The target is a BON domain-containing protein from the Rhizobium/Agrobacterium group.

Target sequence: MVLRFQTSDDHGDCCGIGHSLASTRASVESALSAAPDLDSTEITVTILGSYVVLEGFVRARDDIARATDIAEDVVGKGHVQARMLRR

Starting minibinder sequence: SPEAAKRAIVREALGMFGRLIPELAEQEPEEGKKAIKKARKAYERAKRLLARGDFEELARLLRREFPEDSEEIPELINWRQFIVNLIENA

Computed backbone of the complex, before any changes:
Amino acid sequence: MVLRFQTSDDHGDCCGIGHSLASTRASVESALSAAPDLDSTEITVTILGSYVVLEGFVRARDDIARATDIAEDVVGKGHVQARMLRR
Amino acid sequence: SPEAAKRAIVREALGMFGRLIPELAEQEPEEGKKAIKKARKAYERAKRLLARGDFEELARLLRREFPEDSEEIPELINWRQFIVNLIENA
Repeated sequence: MVLRFQTSDDHGDCCGIGHSLASTRASVESALSAAPDLDSTEITVTILGSYVVLEGFVRARDDIARATDIAEDVVGKGHVQARMLRR
Repeated sequence: SPEAAKRAIVREALGMFGRLIPELAEQEPEEGKKAIKKARKAYERAKRLLARGDFEELARLLRREFPEDSEEIPELINWRQFIVNLIENA
């Protein structure tokens, strides 16, 4: 089972609560920390305009794409900017 | 104001670009040093243009120094595109 969250439980009309900047950052941080194959301890999540920016460091170059995909699952395609390096 | 918000967003994005440059310099071998030197110079120019509020000139600088079909370091091209998008769409 890849996901435990039941996104269908958000009722659609109450999803407006997720527009808060602090709530959006927390949701992305939680999704990144929940990924078992990704070390997200050096990833910083920043909100910038309509974008979520991922800064910091990952263990492998493939992790940049993986972290981007995870964040896009939360905030939508095209709303994530990755600025991470391998270290 | 909308312009003050735009300036703040662009300033933050440019600051992120400025922090990226020294990290890339540590990771890039000899082949990347020319691109890093160019990025450092462009960053210093960009800061002055932003301080004056010259958004159009800032976008022109970034497009000129890092053209869309450049074979330079992908992270620099990615950030150039991001900053230009913020300038034109924020």

All structures and binding effects described here are computational predictions rather than measurements.

The first variant carries F82L, and predicted binding is essentially unchanged. Phe82, on binder helix 4, lies against the target's strand residues Leu48, Tyr51, Val53 and Gln81. Leucine keeps all but Leu48, which the binder's Leu86 picks up, perhaps compensating for the smaller side chain. The starting design remains the reference for comparison.

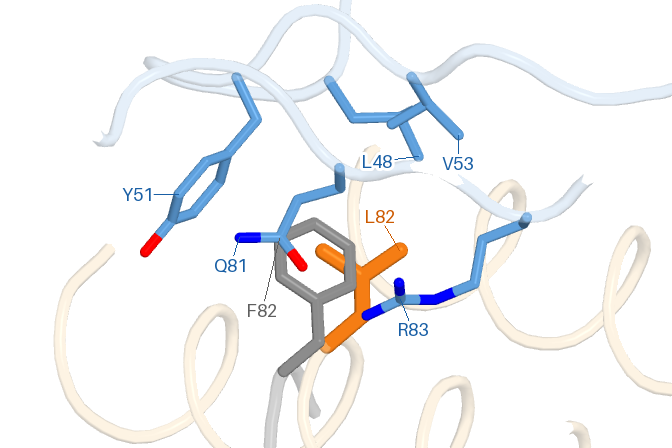
F82L, with the old side chain in gray, the new one in orange, and target Leu48, Tyr51, Val53, Gln81 and Arg83 in blue. In every panel, a dashed line is a polar contact in that particular model; the text goes by what most predictions agree on, which may be fewer bonds.

N85K comes out ahead in the prediction. Asn85 on helix 4 has no stable target contact, whereas lysine just reaches the target's Tyr51. Its longer side chain may suit the aromatic ring, though so light a contact is only a tentative explanation. This variant becomes the reference.

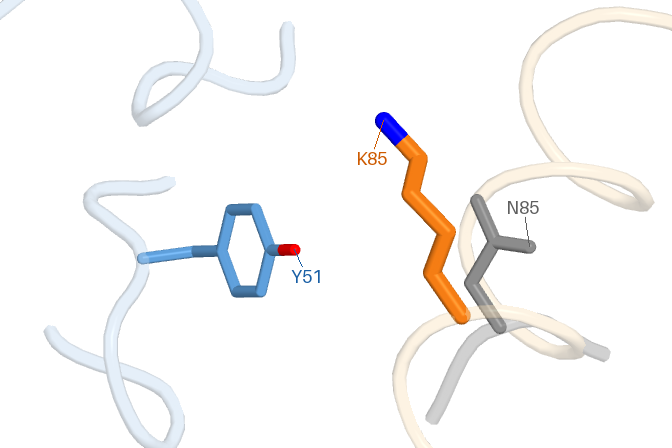
N85K beside target Tyr51.

With M16W, predicted binding is reduced. Met16 on binder helix 1 nestles among target Thr46, Leu48, Val53 and Glu55. Tryptophan trades Leu48 for Arg83, and the salt bridges from binder Arg19 to target Glu55 and binder Glu75 to target Arg61 disappear. The bulky, rigid ring probably fits less well than flexible methionine, which stays.

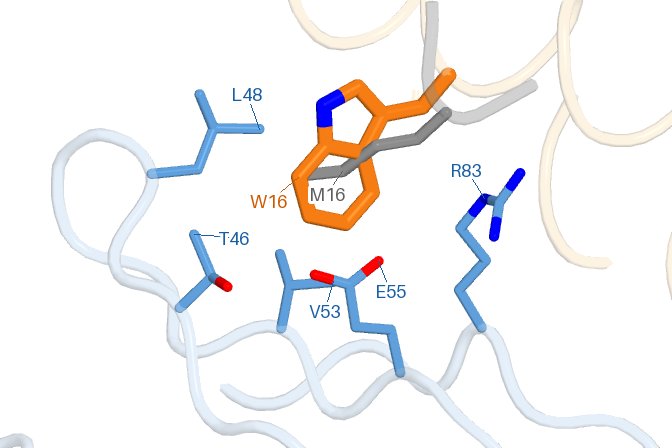
M16W among target Thr46, Leu48, Val53, Glu55 and Arg83.

Q27D gives a poorer predicted binder. Gln27 on helix 1 touches target Leu85 and hydrogen-bonds to the backbone of target Arg86, while the shorter aspartate does neither. Those losses need not be the cause, since aspartate also adds a charge and is a poor helix former. The substitution is dropped.

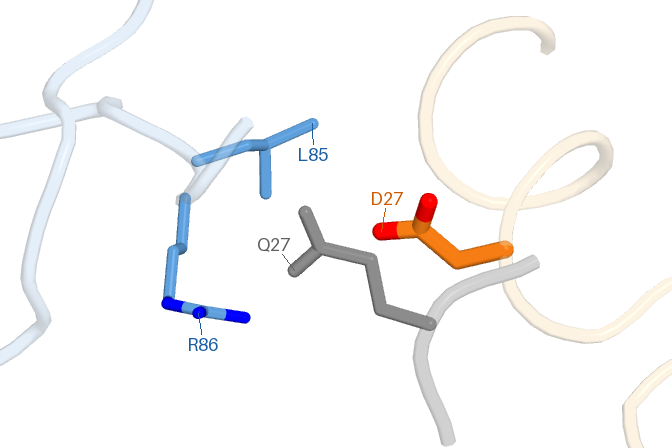
Q27D near target Leu85 and Arg86.

F82M is predicted to be severely damaging and is discarded. The variant cannot be placed reliably on the target, so its contacts are unknown. Methionine is hydrophobic, but may lack the shape to cover the target's Leu48, Tyr51 and Val53 as phenylalanine does.

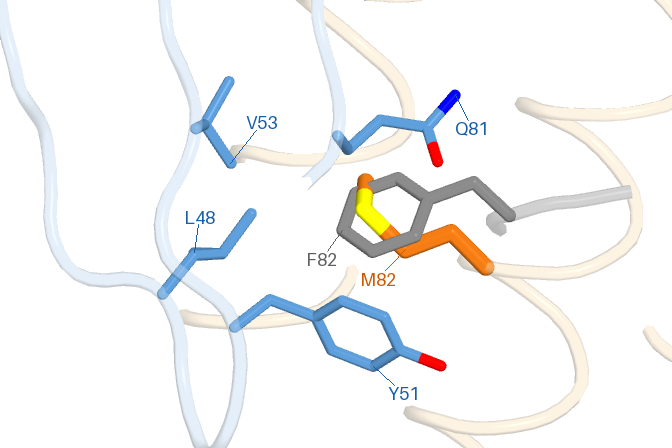
F82M with target Leu48, Tyr51, Val53 and Gln81.

Q27V is predicted to be tolerated, and the reference stands. Like aspartate, valine gives up the contacts with target Leu85 and Arg86, although here binder Glu75 moves against Leu85. Glutamine's hydrogen bond therefore looks dispensable, suggesting that the earlier penalty is particular to aspartate.

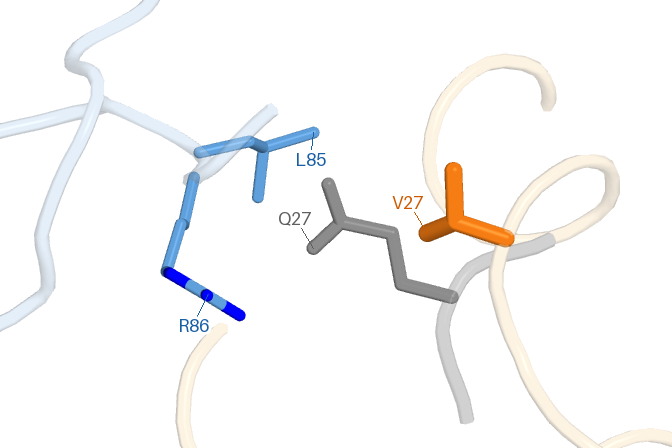
Q27V near target Leu85 and Arg86.

E12L+F82I comes out far behind in the prediction, and neither substitution is kept. In the reference, binder Glu12 and Phe82 both lean on target Leu48, but the variant has no dependable bound structure. Beta-branched isoleucine may be a poor replacement for the ring, though its effect cannot be separated from that of E12L.

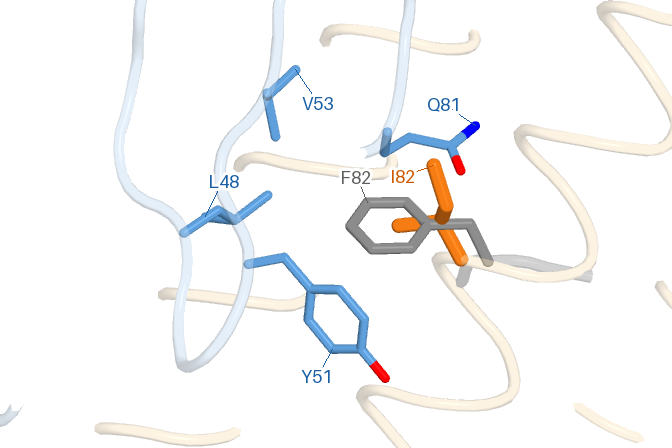
F82I, overlaid on the reference pose, with target Leu48, Tyr51, Val53 and Gln81.

A13L sharply reduces predicted binding. Ala13 on helix 1 only grazes target Leu48, between binder Ile9 and Met16, which both rest on that residue. There may be no room for leucine, although the modelled complex is too uncertain to show a clash. Alanine stays.

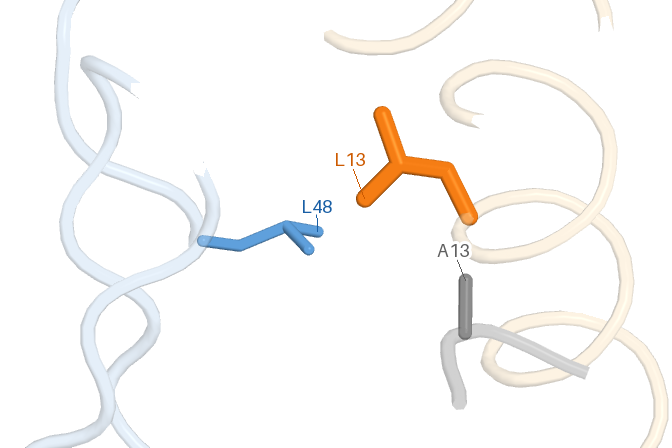
A13L beside target Leu48.

The M16N+F82L variant is a much poorer predicted binder and is set aside. No trustworthy arrangement of the two proteins emerges. Short, polar asparagine is unlikely to reproduce methionine's packing on the target's strands, but leucine also shrinks a side chain facing the same patch, so both may contribute.

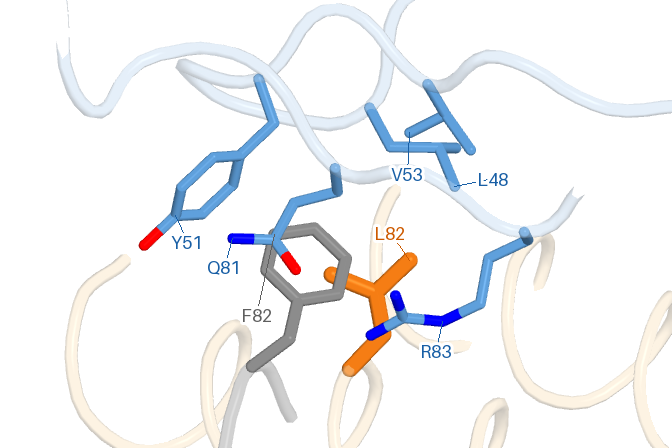
F82L, from M16N+F82L, with target Leu48, Tyr51, Val53, Gln81 and Arg83.

R19L+E23S is predicted to be damaging. On helix 1 of the reference, Arg19 forms a salt bridge with target Glu55, while Glu23 forms one with target Arg83 and lies against Leu85. The uncharged replacements merely brush the target, and binder Met16 loses target Thr46. Removing both charge pairs plausibly explains the result, and the reference is retained.

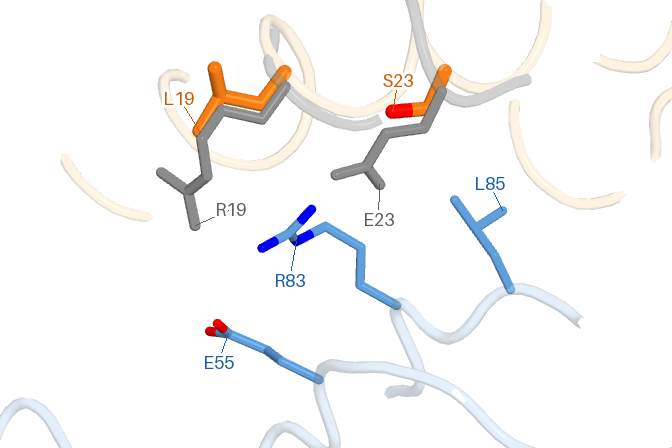
R19L+E23S with target Glu55, Arg83 and Leu85.

E23K+N78H leaves predicted binding about the same. Lysine exchanges the salt bridge with target Arg83 for packing against target Phe57, and histidine on helix 4 loses asparagine's hydrogen bond to target Gln81. The new packing, along with binder Glu75 meeting target Leu85, may offset these losses. Neither substitution is carried forward.

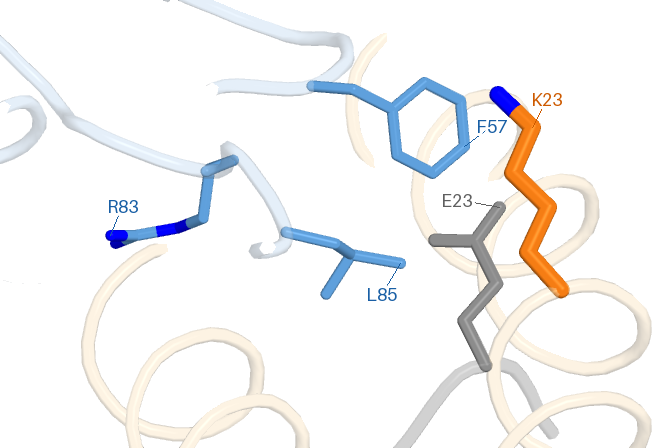
E23K with target Phe57, Arg83 and Leu85.

R80A comes out level in the prediction and is not adopted. Neither arginine nor alanine at this helix 4 position makes a lasting target contact, which fits a neutral result despite some shifts elsewhere in the interface.

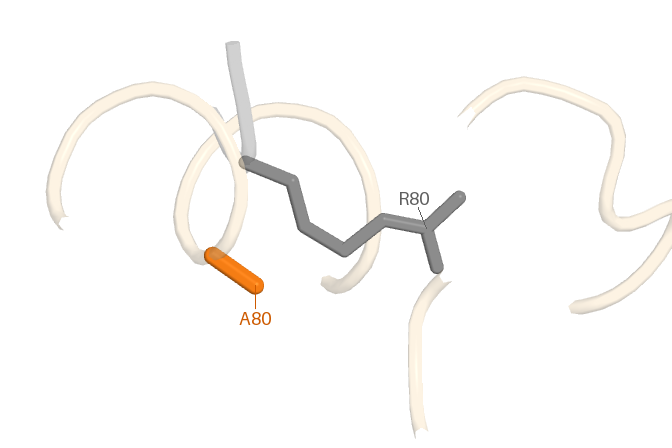
R80A, with no target residue close enough to draw.

With I9V+F82V, predicted binding is greatly reduced, so the reference holds. Binder Ile9 and Phe82 reach target Leu48 from helices 1 and 4, respectively. Shortening both probably leaves this hydrophobic patch poorly covered, but there is no reliable complex to inspect, and neither substitution can be blamed alone.

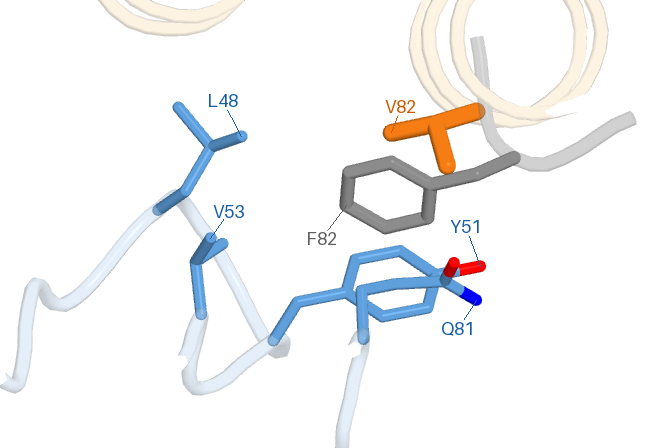
F82V with target Leu48, Tyr51, Val53 and Gln81.

L20S+E28L falls far behind in the prediction and is rejected. Binder Leu20 ordinarily sits against target Arg83 and Leu85, whereas Glu28 lies in a binder loop with no regular target partner. The variant's binding mode is unresolved. Replacing leucine with small, polar serine is the likelier cause, although the pair does not isolate it.

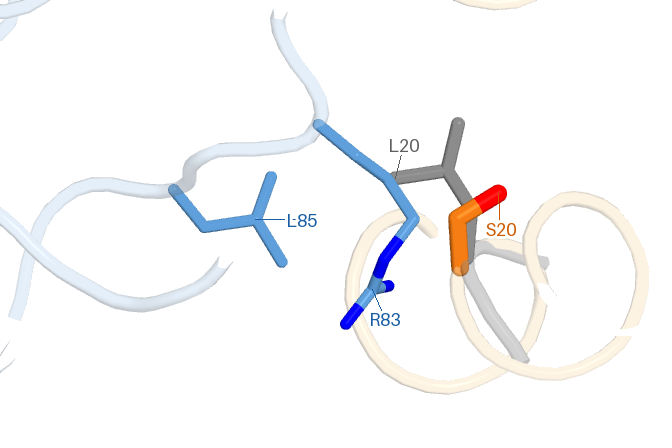
L20S, overlaid on the reference pose, with target Arg83 and Leu85.

F82L, now tried alone on the reference containing Lys85, yields a poorer predicted binder. Leucine contacts target Val53, Gln81 and Arg83, but this time loses Tyr51 as well as Leu48. That reduced coverage may explain why a substitution tolerated in one background is costly in another. Phe82 is kept.

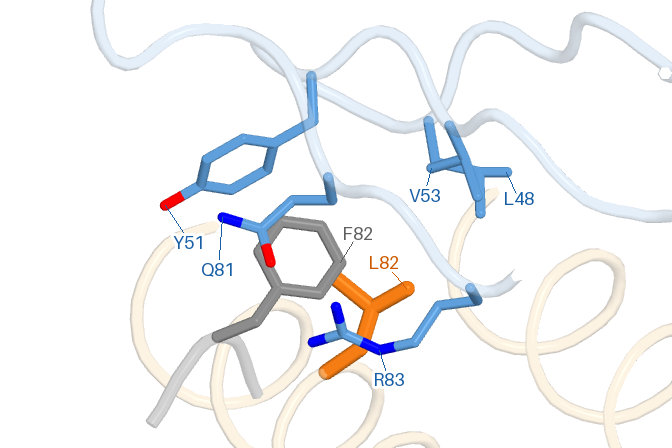
F82L with target Leu48, Tyr51, Val53, Gln81 and Arg83.

K37R+W79F is predicted to be advantageous and becomes the reference. Position 37 on binder helix 2 has no stable target contact before or after. On helix 4, Phe79 keeps tryptophan's contacts with target Gln81 and Arg83 but releases Val53. The backbone of binder Met16 gains a hydrogen bond to Arg83, binder Glu23 shifts from target Leu85 to Phe57, and binder Glu75 settles against Leu85. The smaller ring may let the surfaces fit together better, though a contribution from K37R cannot be excluded.

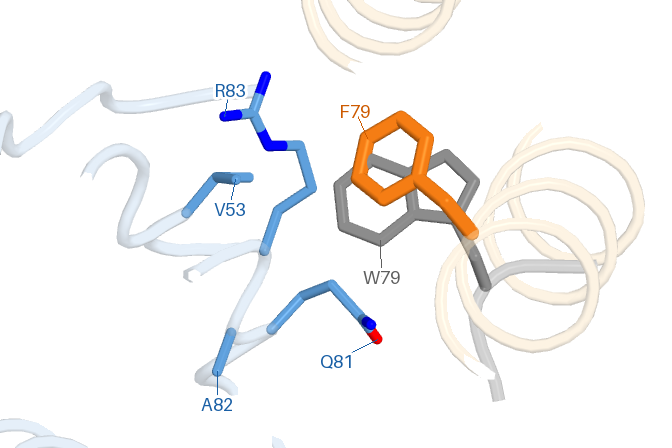
W79F with target Val53, Gln81, Ala82 and Arg83.

K85D+N89S makes a far poorer predicted binder and is dropped. In the current reference, binder Lys85 rests against target Tyr51 and binder Asn89 lightly touches it. Neither shorter replacement reaches the ring. Binder Glu23 also loses its salt bridge to target Arg83, and binder Phe79 loses target Gln81. Together with N85K, this suggests that reaching Tyr51 matters, although the two substitutions are not separated here.

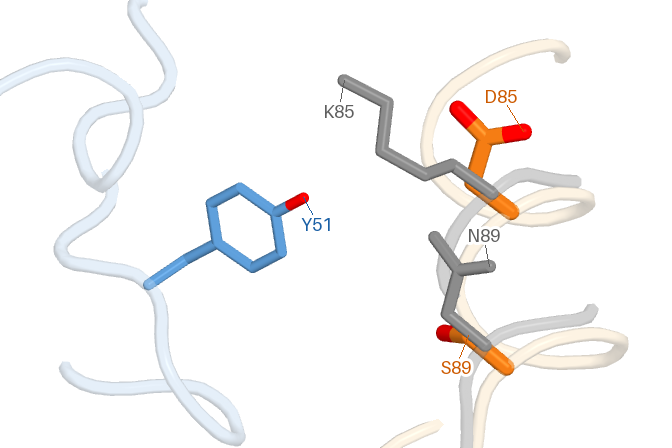
K85D+N89S beside target Tyr51.

With P22N, predicted binding is improved, and the substitution joins the reference. Neither residue at this helix 1 position engages the target, and binder Gln27 stops packing against target Leu85, so the contacts do not explain the gain. Proline lacks the amide hydrogen needed for regular helical bonding, and replacing it may relax the helix carrying Arg19, Leu20 and Glu23.

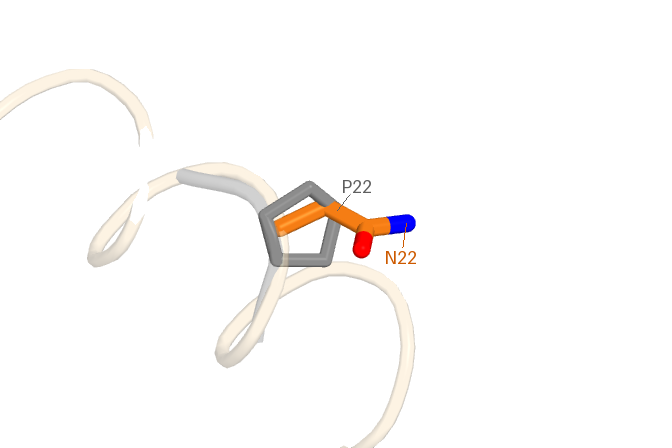
P22N, with no target residue near enough to show.

The best design overall carries P22N+K37R+W79F+N85K. It is a much better predicted binder than the starting design, and its interface is modelled with confidence.

Final sequence: SPEAAKRAIVREALGMFGRLINELAEQEPEEGKKAIRKARKAYERAKRLLARGDFEELARLLRREFPEDSEEIPELINFRQFIVKLIENA

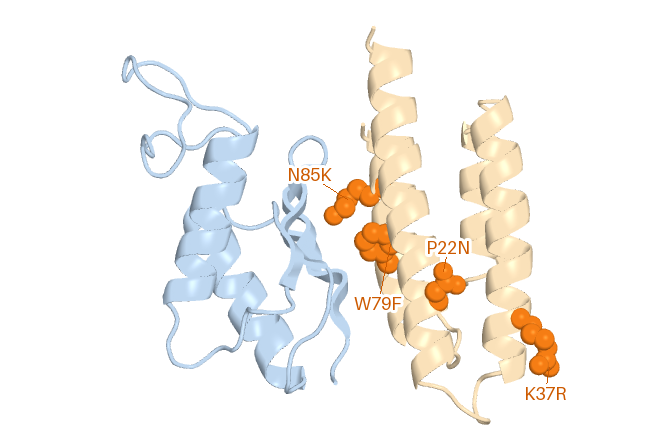
The final complex, with the target in pale blue, the binder in pale orange, and side chains that differ from the start as orange spheres.

The predictions favor a binder that lays helices 1 and 4 across the target's strands with closely fitted, largely hydrophobic side chains. Binder Ile9, Glu12, Met16 and Phe82 cover the target patch around Leu48 and Val53. This region appears to prefer flexible methionine at 16, an aromatic ring at 82 and a small residue at 13. Target Tyr51 is met by binder Phe82, Leu86 and a long lysine at 85. Around target Gln81, Arg83 and Leu85, the packing comes from binder Leu20, Leu24, Glu75 and Phe79, with phenylalanine favored over tryptophan at least alongside K37R.

Binder Arg19 and Glu23 supply charges complementary to target Glu55 and Arg83, though lysine at 23 is tolerated together with N78H. Position 27 accepts valine, position 80 accepts alanine, and position 22 does better with asparagine than proline. The predictions disfavor added bulk at 13 or 16, aspartate at 27 and, in nearly every case tried, a non-aromatic residue at 82. On the less direct evidence of paired substitutions, they also disfavor small polar residues at 16 or 20, removing the charges at both 19 and 23, and shortening 85 and 89 so that they no longer reach the target's Tyr51.